A methionine sits on a helix of the acyl carrier protein from a Rhodospirillaceae bacterium, with hydrophobic neighbours and several acidic side chains nearby. This surface is the target of a 123-residue nanobody.

Target sequence: MATGTDHQPSPDTFAALYEVIGGFNKTGTVLTPGTRFSEDLNFDSLVVMEFVAEVEDRFDISVPLNLLPDIATIADFAVALEKIVAEDRR

Starting nanobody: QVQLVESGGGLVQAGGSLRLSCAASGRTSSIRIVGWFRQAPGKERESVAAIMLSNGMLHYADSVKGRFTISRDNSKNTVYLQMNSLKPEDTAVYYCAAKLRGSPRYGSDYDYWGQGTQVTVSS

Predicted structure:
Amino acid sequence: MATGTDHQPSPDTFAALYEVIGGFNKTGTVLTPGTRFSEDLNFDSLVVMEFVAEVEDRFDISVPLNLLPDIATIADFAVALEKIVAEDRR
Amino acid sequence: QVQLVESGGGLVQAGGSLRLSCAASGRTSSIRIVGWFRQAPGKERESVAAIMLSNGMLHYADSVKGRFTISRDNSKNTVYLQMNSLKPEDTAVYYCAAKLRGSPRYGSDYDYWGQGTQVTVSS
């Protein structure tokens, strides 16, 4: 790895996530990397399921169920999402 | 096109059990989520349970947690709702519905609906 290469989520990944989340954002909360799905957006389990399904469609991936308990914020999801996408490309 | 057919409804005494089946046919490989809904006369239709087929994620309404179980067979063409400890309040027409991959509707209605099966729970 060259110095200066990070695995931080790209602006494109955040933009795509914000677009998907916007369809579920009933509270009108301003979306930032630190926005929390449960506490800030009030997602319940059904909304989370539907959100994950839309992400799977958009990125053409499968989101493993065991990753979801560790995800609290949009940034957490973006990191997980880029890892999944990178592994599919190898 | 997807077709959904519910079966397994009927009359049962309070405390009893029923198992509903939702048989899917047509382009079933496109289904992402199968959900069970119910509607009692004069009330709005409500979500009961749902399963995401890609990873097995589950959802249950608070009113049925611990009593109802959603599951699927290995072929993913049939989804079940096991309903235990039934109460008169569970009396409704139960529908299964499917949300497909590529649906353009975020957080929206399901794409295909079954005809419904009546469940009546007597005291």

All structures and binding effects here are model predictions, so experiments might show something different. Numbering runs sequentially along each chain, not by an antibody scheme. Each step edits the parent, meaning the best nanobody so far.

Binder N55, in CDR2, hydrogen-bonds to the backbone of target V63. In the computational model, does N55F tighten or loosen the complex?

Prediction: It loosens the complex greatly. The variant has no reliable pose, but phenylalanine cannot make the amide's hydrogen bond and may also be too bulky.

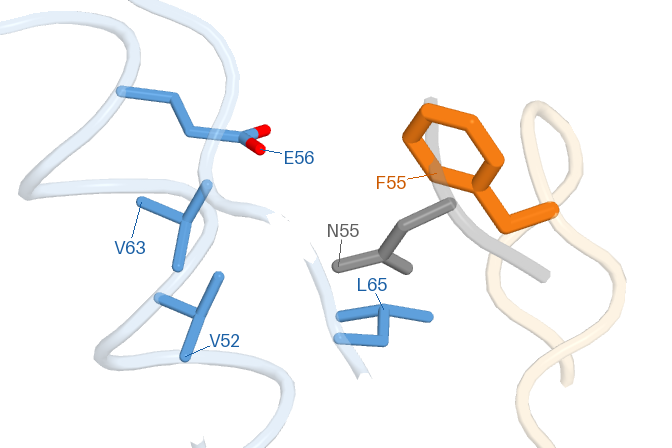
N55F beside target V52, E56, V63 and L65, with the old side chain grey, the new one orange and target residues blue. Each close-up shows one of several predicted models, with close polar atoms joined by dashes; the text goes by what most predictions agree on, which may be fewer bonds.

Would N55I, replacing the same partner of target V63, make a stronger or a weaker candidate for binding?

Prediction: Weaker, it seems. Isoleucine rests against target L65, but this hydrophobic contact apparently does not repay the lost hydrogen bond.

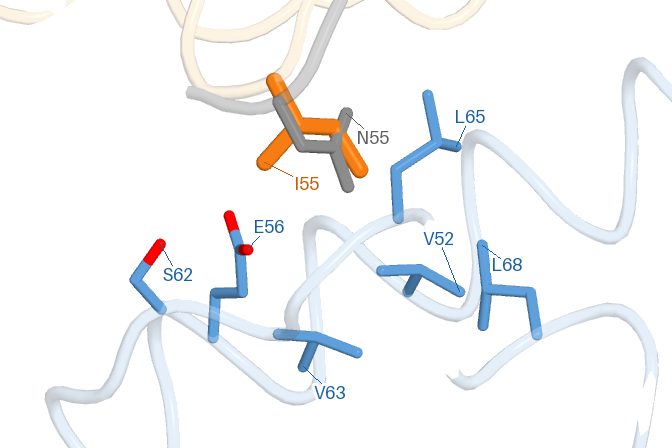
N55I with target residues including V63, L65 and L68.

Binder S103, in CDR3, only grazes target E54. With S103N, is binding tightened or loosened?

Prediction: Seemingly neither, so the parent stays. Asparagine finds no lasting partner, suggesting that little depends on this side chain.

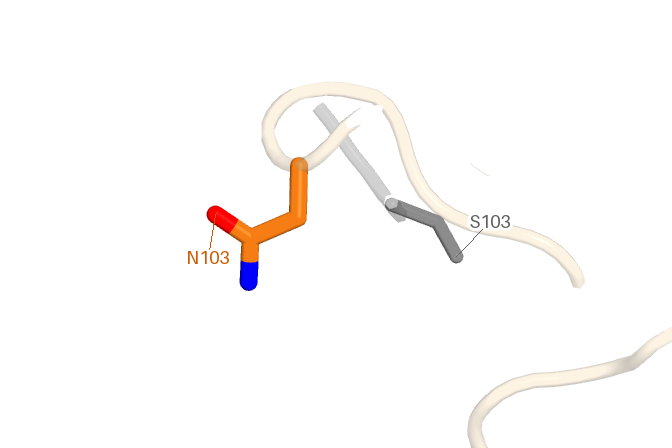
S103N, with no target residue near enough to draw.

Binder M52, in CDR2, lies against target M49, V52, A53 and E56. Does M52L sacrifice binding strength?

Prediction: No, modelled strength improves, and M52L joins the parent. Leucine keeps the hydrophobic contacts with target M49, V52 and A53 and gives up E56. Being less flexible than methionine, it may fill this patch at a smaller cost in freedom of movement.

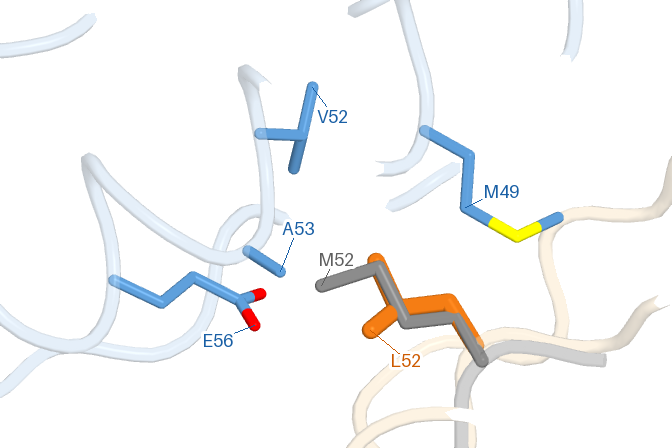
M52L with target M49, V52, A53 and E56.

Binder L52 now covers target M49, V52 and A53. Would you expect L52I to destabilise the complex?

Prediction: Yes, the complex is likely much destabilised. Isoleucine misses target V52. Binder N55 gains a hydrogen bond to target E56, but binder I33 leaves target M49, and binder R101 loses its salt bridge to target D60. Since the two residues are isomers, shape is the probable cause: isoleucine branches closer to the backbone.

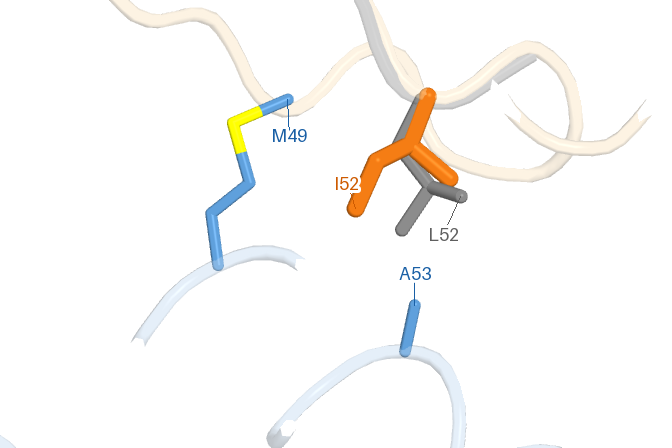
L52I with target M49 and A53, the old binder laid onto the new pose.

Binder I51, in CDR2, just brushes target M49. In the model, does I51T tighten or loosen the complex?

Prediction: Neither; the modelled complex is about as tight, and I51 stays. Threonine makes the same faint contact, probably too marginal for its polarity to matter.

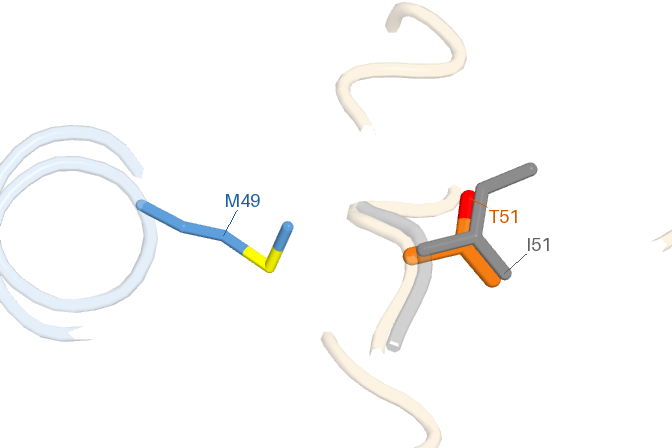
I51T with target M49.

Binder M57, in CDR2, nestles among target V48, M49, L65 and L68. Would the M57L variant be a stronger or a weaker candidate?

Prediction: Neither; it seems equivalent and is not adopted. Leucine loses target V48 but keeps the others, which appears sufficient for this hydrophobic patch.

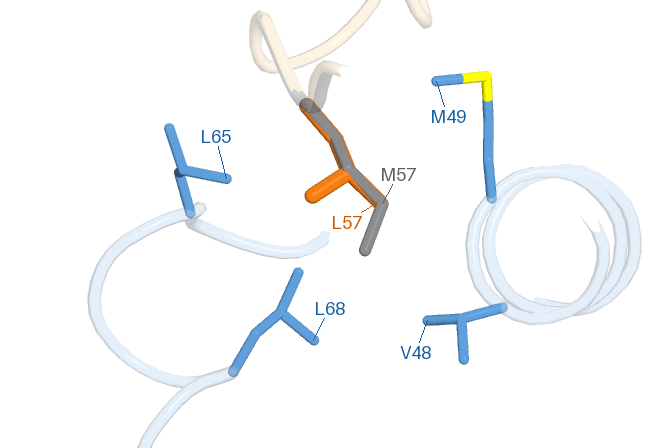
M57L with target V48, M49, L65 and L68.

Back at binder L52, which touches target M49, V52 and A53, is binding tightened or loosened with L52V?

Prediction: Greatly loosened, by the look of it. Valine reaches only target M49. Binder N55 switches its hydrogen bond from target V63 to E56, while binder M57 and R101 lose target V48 and D60 respectively. As with isoleucine, branching next to the backbone seems to leave the patch poorly filled and unsettle other contacts.

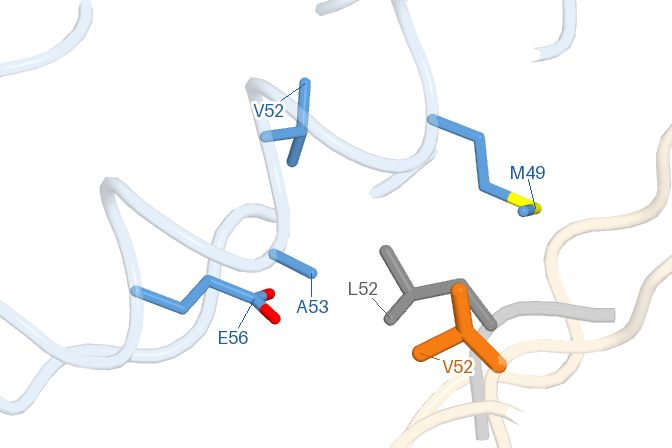
L52V with target M49, V52, A53 and E56.

Binder A50, L52 and M57 surround target M49, while binder H59 hydrogen-bonds to target S45 and touches L46. Does A50Y+L52W+M57Y+H59Q sacrifice binding strength?

Prediction: Yes, much of the predicted strength is sacrificed. No trustworthy pose emerges. Three new aromatic side chains may overcrowd target M49, though no single edit can be blamed.

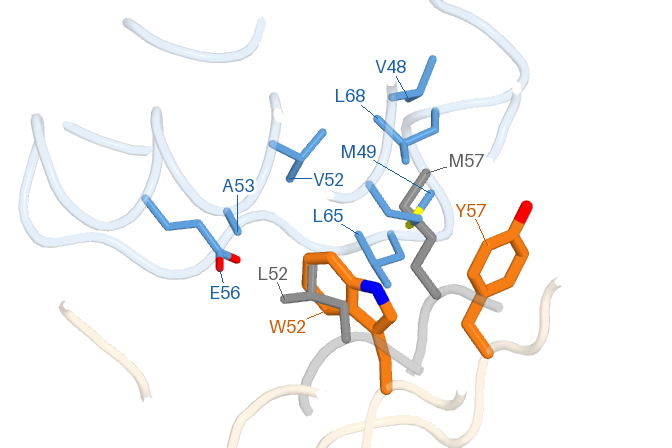
M57Y and L52W with target residues including M49, V52 and L65.

Would you expect S103T, at the binder serine that skims target E54, to destabilise the complex?

Prediction: No, stability likely stays the same, and the parent is kept. Like asparagine, threonine makes no persistent contact, consistent with a peripheral position.

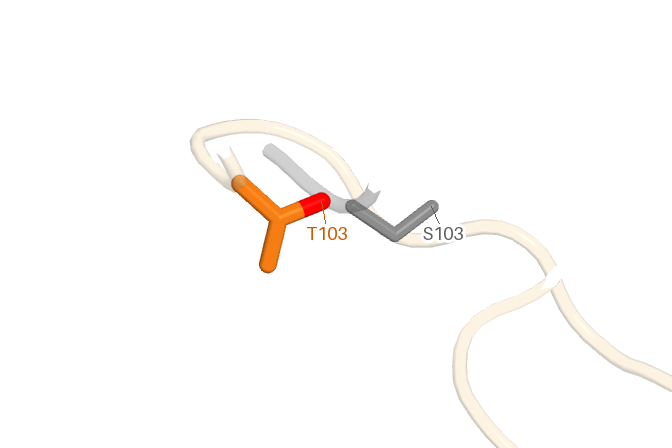
S103T, with no target residue within drawing range.

Binder G102, in CDR3, lightly touches target D57. In the model, does G102R tighten or loosen the complex?

Prediction: Neither, so G102 stays. The arginine's backbone hydrogen-bonds to target D57, but binder R101 loses its salt bridge to target D60. The gain and loss may cancel.

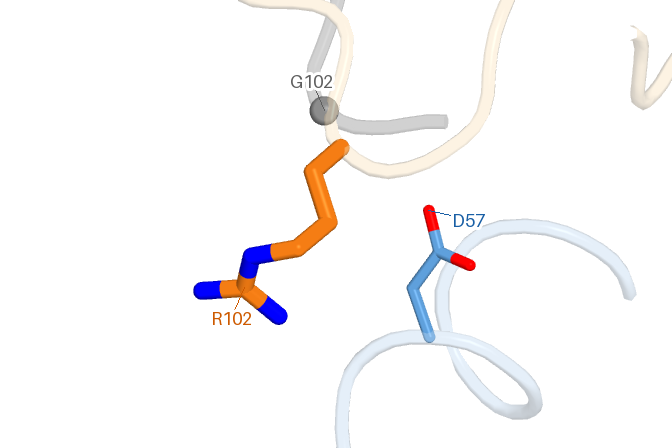
G102R with target D57.

Binder A50 touches target M49, and binder N55 bonds to target V63 while leaning on L65. Would A50L+N55L be a stronger or a weaker candidate?

Prediction: Far weaker, it seems. The model cannot place this variant reliably. Leucine at 55 cannot keep the side-chain hydrogen bond, and leucine at 50 may crowd target M49, but their effects cannot be separated.

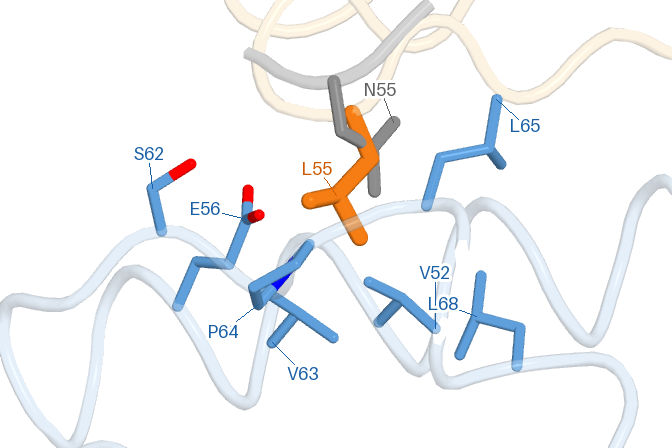
N55L laid onto the earlier design's pose, with target residues including V63, P64 and L65.

Binder L52 sits on target M49, V52 and A53. Binder G56 grazes target L65, binder S103 grazes target E54, and binder Y106 skims target G23, F24 and E50. With L52F+G56T+S103A+Y106G, is binding tightened or loosened?

Prediction: Loosened, by the look of it. Phenylalanine adds target E56, and CDR3 gains contacts with target E50 and E54. However, binder S54 and N55 lose their hydrogen bonds to target E56 and V63, and binder M57 leaves target L68. These CDR2 losses plausibly outweigh the gains.

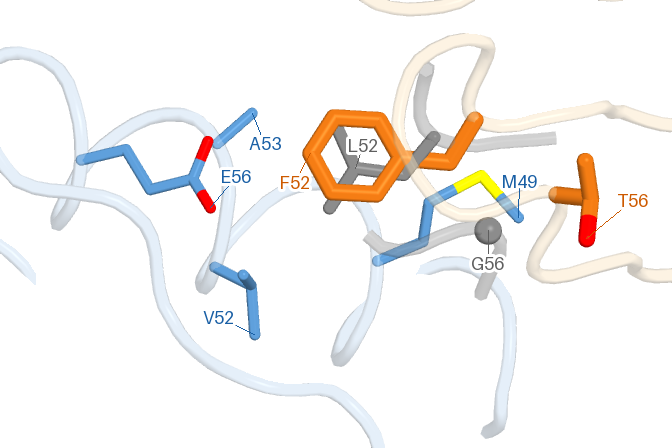
L52F and G56T with target M49, V52, A53 and E56.

Binder R32, in CDR1, forms a salt bridge with target D57, and binder I51 brushes target M49. Does R32W+I51L sacrifice binding strength?

Prediction: Yes, computed strength is sacrificed. Tryptophan lies against target A53 and E56 and hydrogen-bonds to the latter, while the leucine remains marginal. The lost salt bridge or the ring's bulk could matter; the contacts do not settle it.

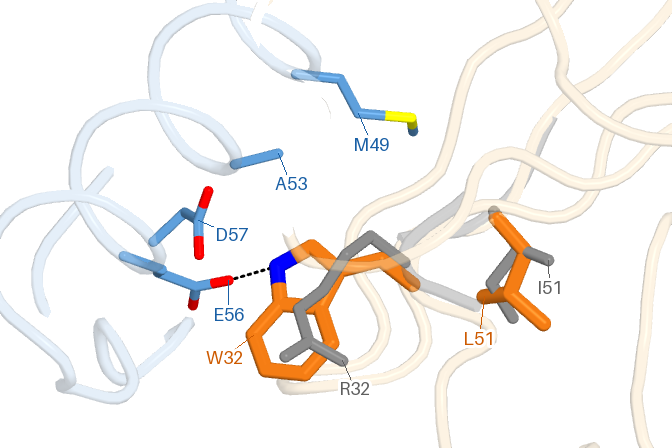
R32W and I51L with target M49, A53, E56 and D57.

Target D57 pairs with binder R32 and is barely reached by binder G102. Would you expect R32A+G102Y to destabilise the complex?

Prediction: No, the complex is likely stabilised, and both edits enter the parent. Alanine has no regular partner. Tyrosine lies against target D57, bonds to it through its own backbone, and hydrogen-bonds to target D60. Shrinking position 32 may make room for the ring, though neither edit is tested alone.

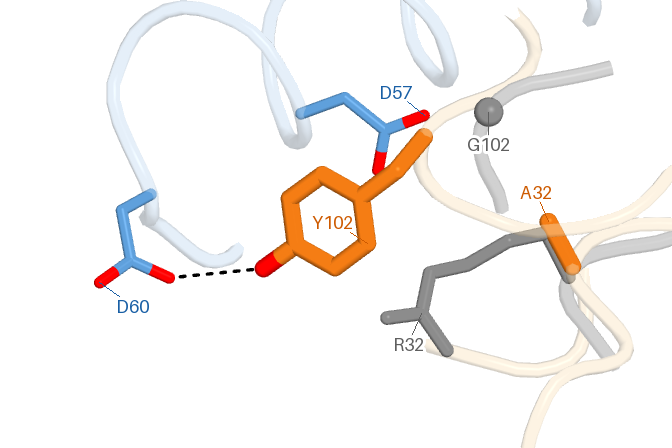
G102Y and R32A with target D57 and D60.

Binder L52 covers target M49, V52 and A53, and binder N55 holds target V63 and L65. In CDR3, Y106 meets target V20, G23 and E54, and Y110 hydrogen-bonds to target E50. In the model, does L52W+N55Y+Y106F+Y110I tighten or loosen the complex?

Prediction: It loosens the complex greatly. With no dependable pose, the cause is uncertain, but earlier steps make the large rings at 52 and 55 plausible suspects.

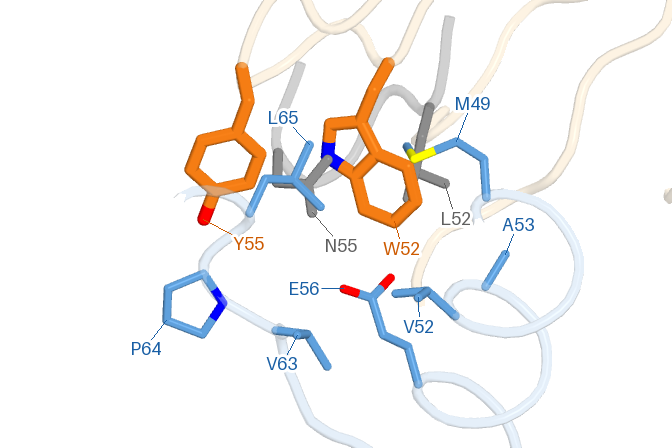
L52W and N55Y with target residues including M49, V52, V63 and L65.

Binder G56, in CDR2, scarcely reaches target L65. Would the G56I variant be a stronger or a weaker candidate?

Prediction: Weaker, it seems. Isoleucine's contact is equally faint, and binder S108 and Y110 gain contacts with target E50, so the contacts do not explain the loss. Perhaps the loop needs glycine's backbone freedom.

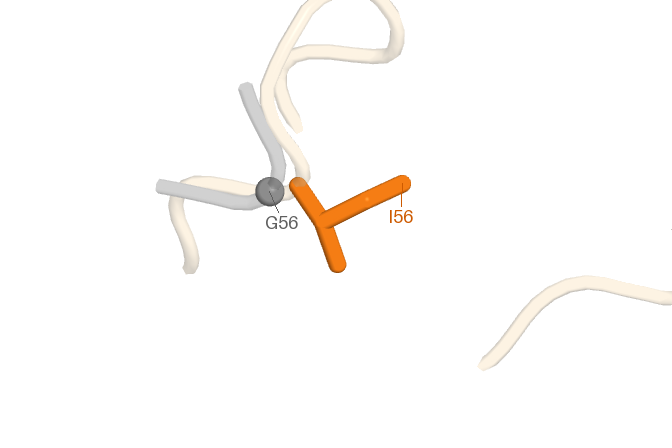
G56I, with no target residue close enough to show.

In CDR3, binder Y106 rests on target V20, G23 and E54, while binder P104, S108 and D109 have no lasting target partners. With P104D+Y106P+S108N+D109E, is binding tightened or loosened?

Prediction: Tightened, by the look of it, and all four edits are carried forward. Of the new residues, only N108 reaches the target, grazing its F24, K26 and E50. Binder Y110 now also leans on target E50. A better loop shape is possible, but the contacts explain little and no edit can take sole credit.

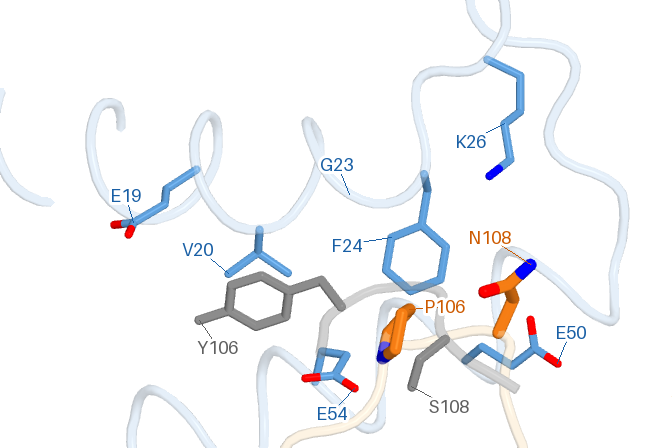
Y106P and S108N with target residues including F24, K26, E50 and E54.

Binder K99 forms a salt bridge with target E54, and binder Y102 engages target D57 and D60. Does K99S+Y102R sacrifice binding strength?

Prediction: Yes, expected strength falls. Serine loses the salt bridge, and arginine keeps only the backbone bond to target D57. Binder N108 settles against target E50, but binder Y110 lets go of it. The reduced hold on these acidic residues probably accounts for the drop.

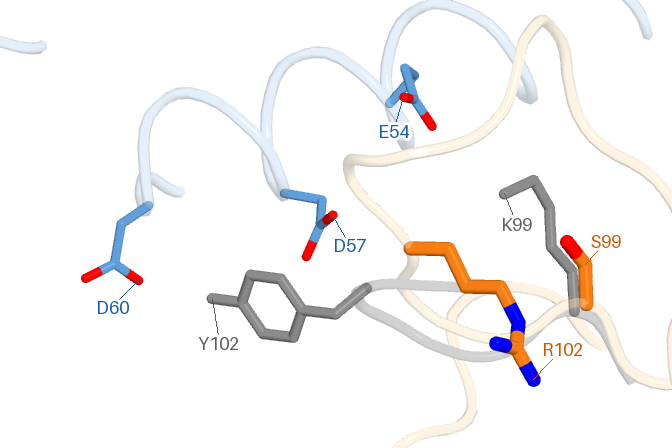
Y102R and K99S with target E54, D57 and D60.

The best design overall carries R32A+M52L+G102Y+P104D+Y106P+S108N+D109E. It is predicted to bind far better than the starting nanobody, and its interface is modelled with confidence.

Final nanobody: QVQLVESGGGLVQAGGSLRLSCAASGRTSSIAIVGWFRQAPGKERESVAAILLSNGMLHYADSVKGRFTISRDNSKNTVYLQMNSLKPEDTAVYYCAAKLRYSDRPGNEYDYWGQGTQVTVSS

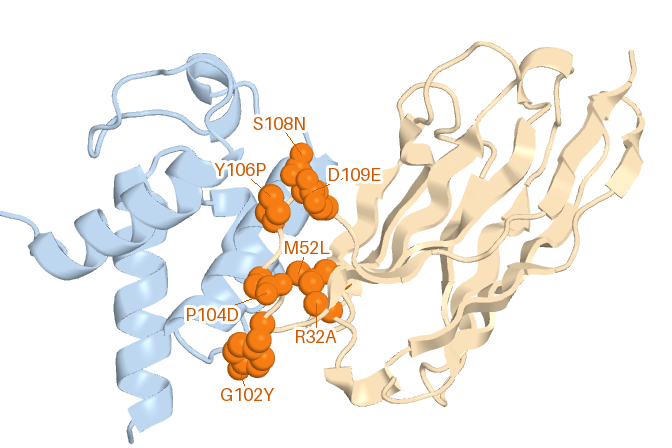
The whole final complex, with the target pale blue, the binder pale orange and side chains that differ from the start as orange spheres.

The predictions favour a closely fitted hydrophobic centre, with binder I33, A50, L52 and M57 around target M49. Position 52 does best with leucine, which reaches target V52 where isoleucine and valine do not, while 57 accepts methionine or leucine. Around this centre, binder S54, N55 and H59 hydrogen-bond to target E56, the V63 backbone and S45 respectively.

Along the acidic edge, the favoured design pairs binder K99 and R101 with target E54 and D57, sets binder Y102 against target D57 and D60, and places binder Y110 on target E50. Positive charge is not automatically useful: arginine at 102 brings no gain, whereas tyrosine there, together with alanine at 32, does. Positions 51 and 103 tolerate the single edits tried. The predictions argue against hydrophobic replacements for N55, isoleucine or valine at 52, isoleucine in place of G56, and loading CDR2 with several large aromatic side chains.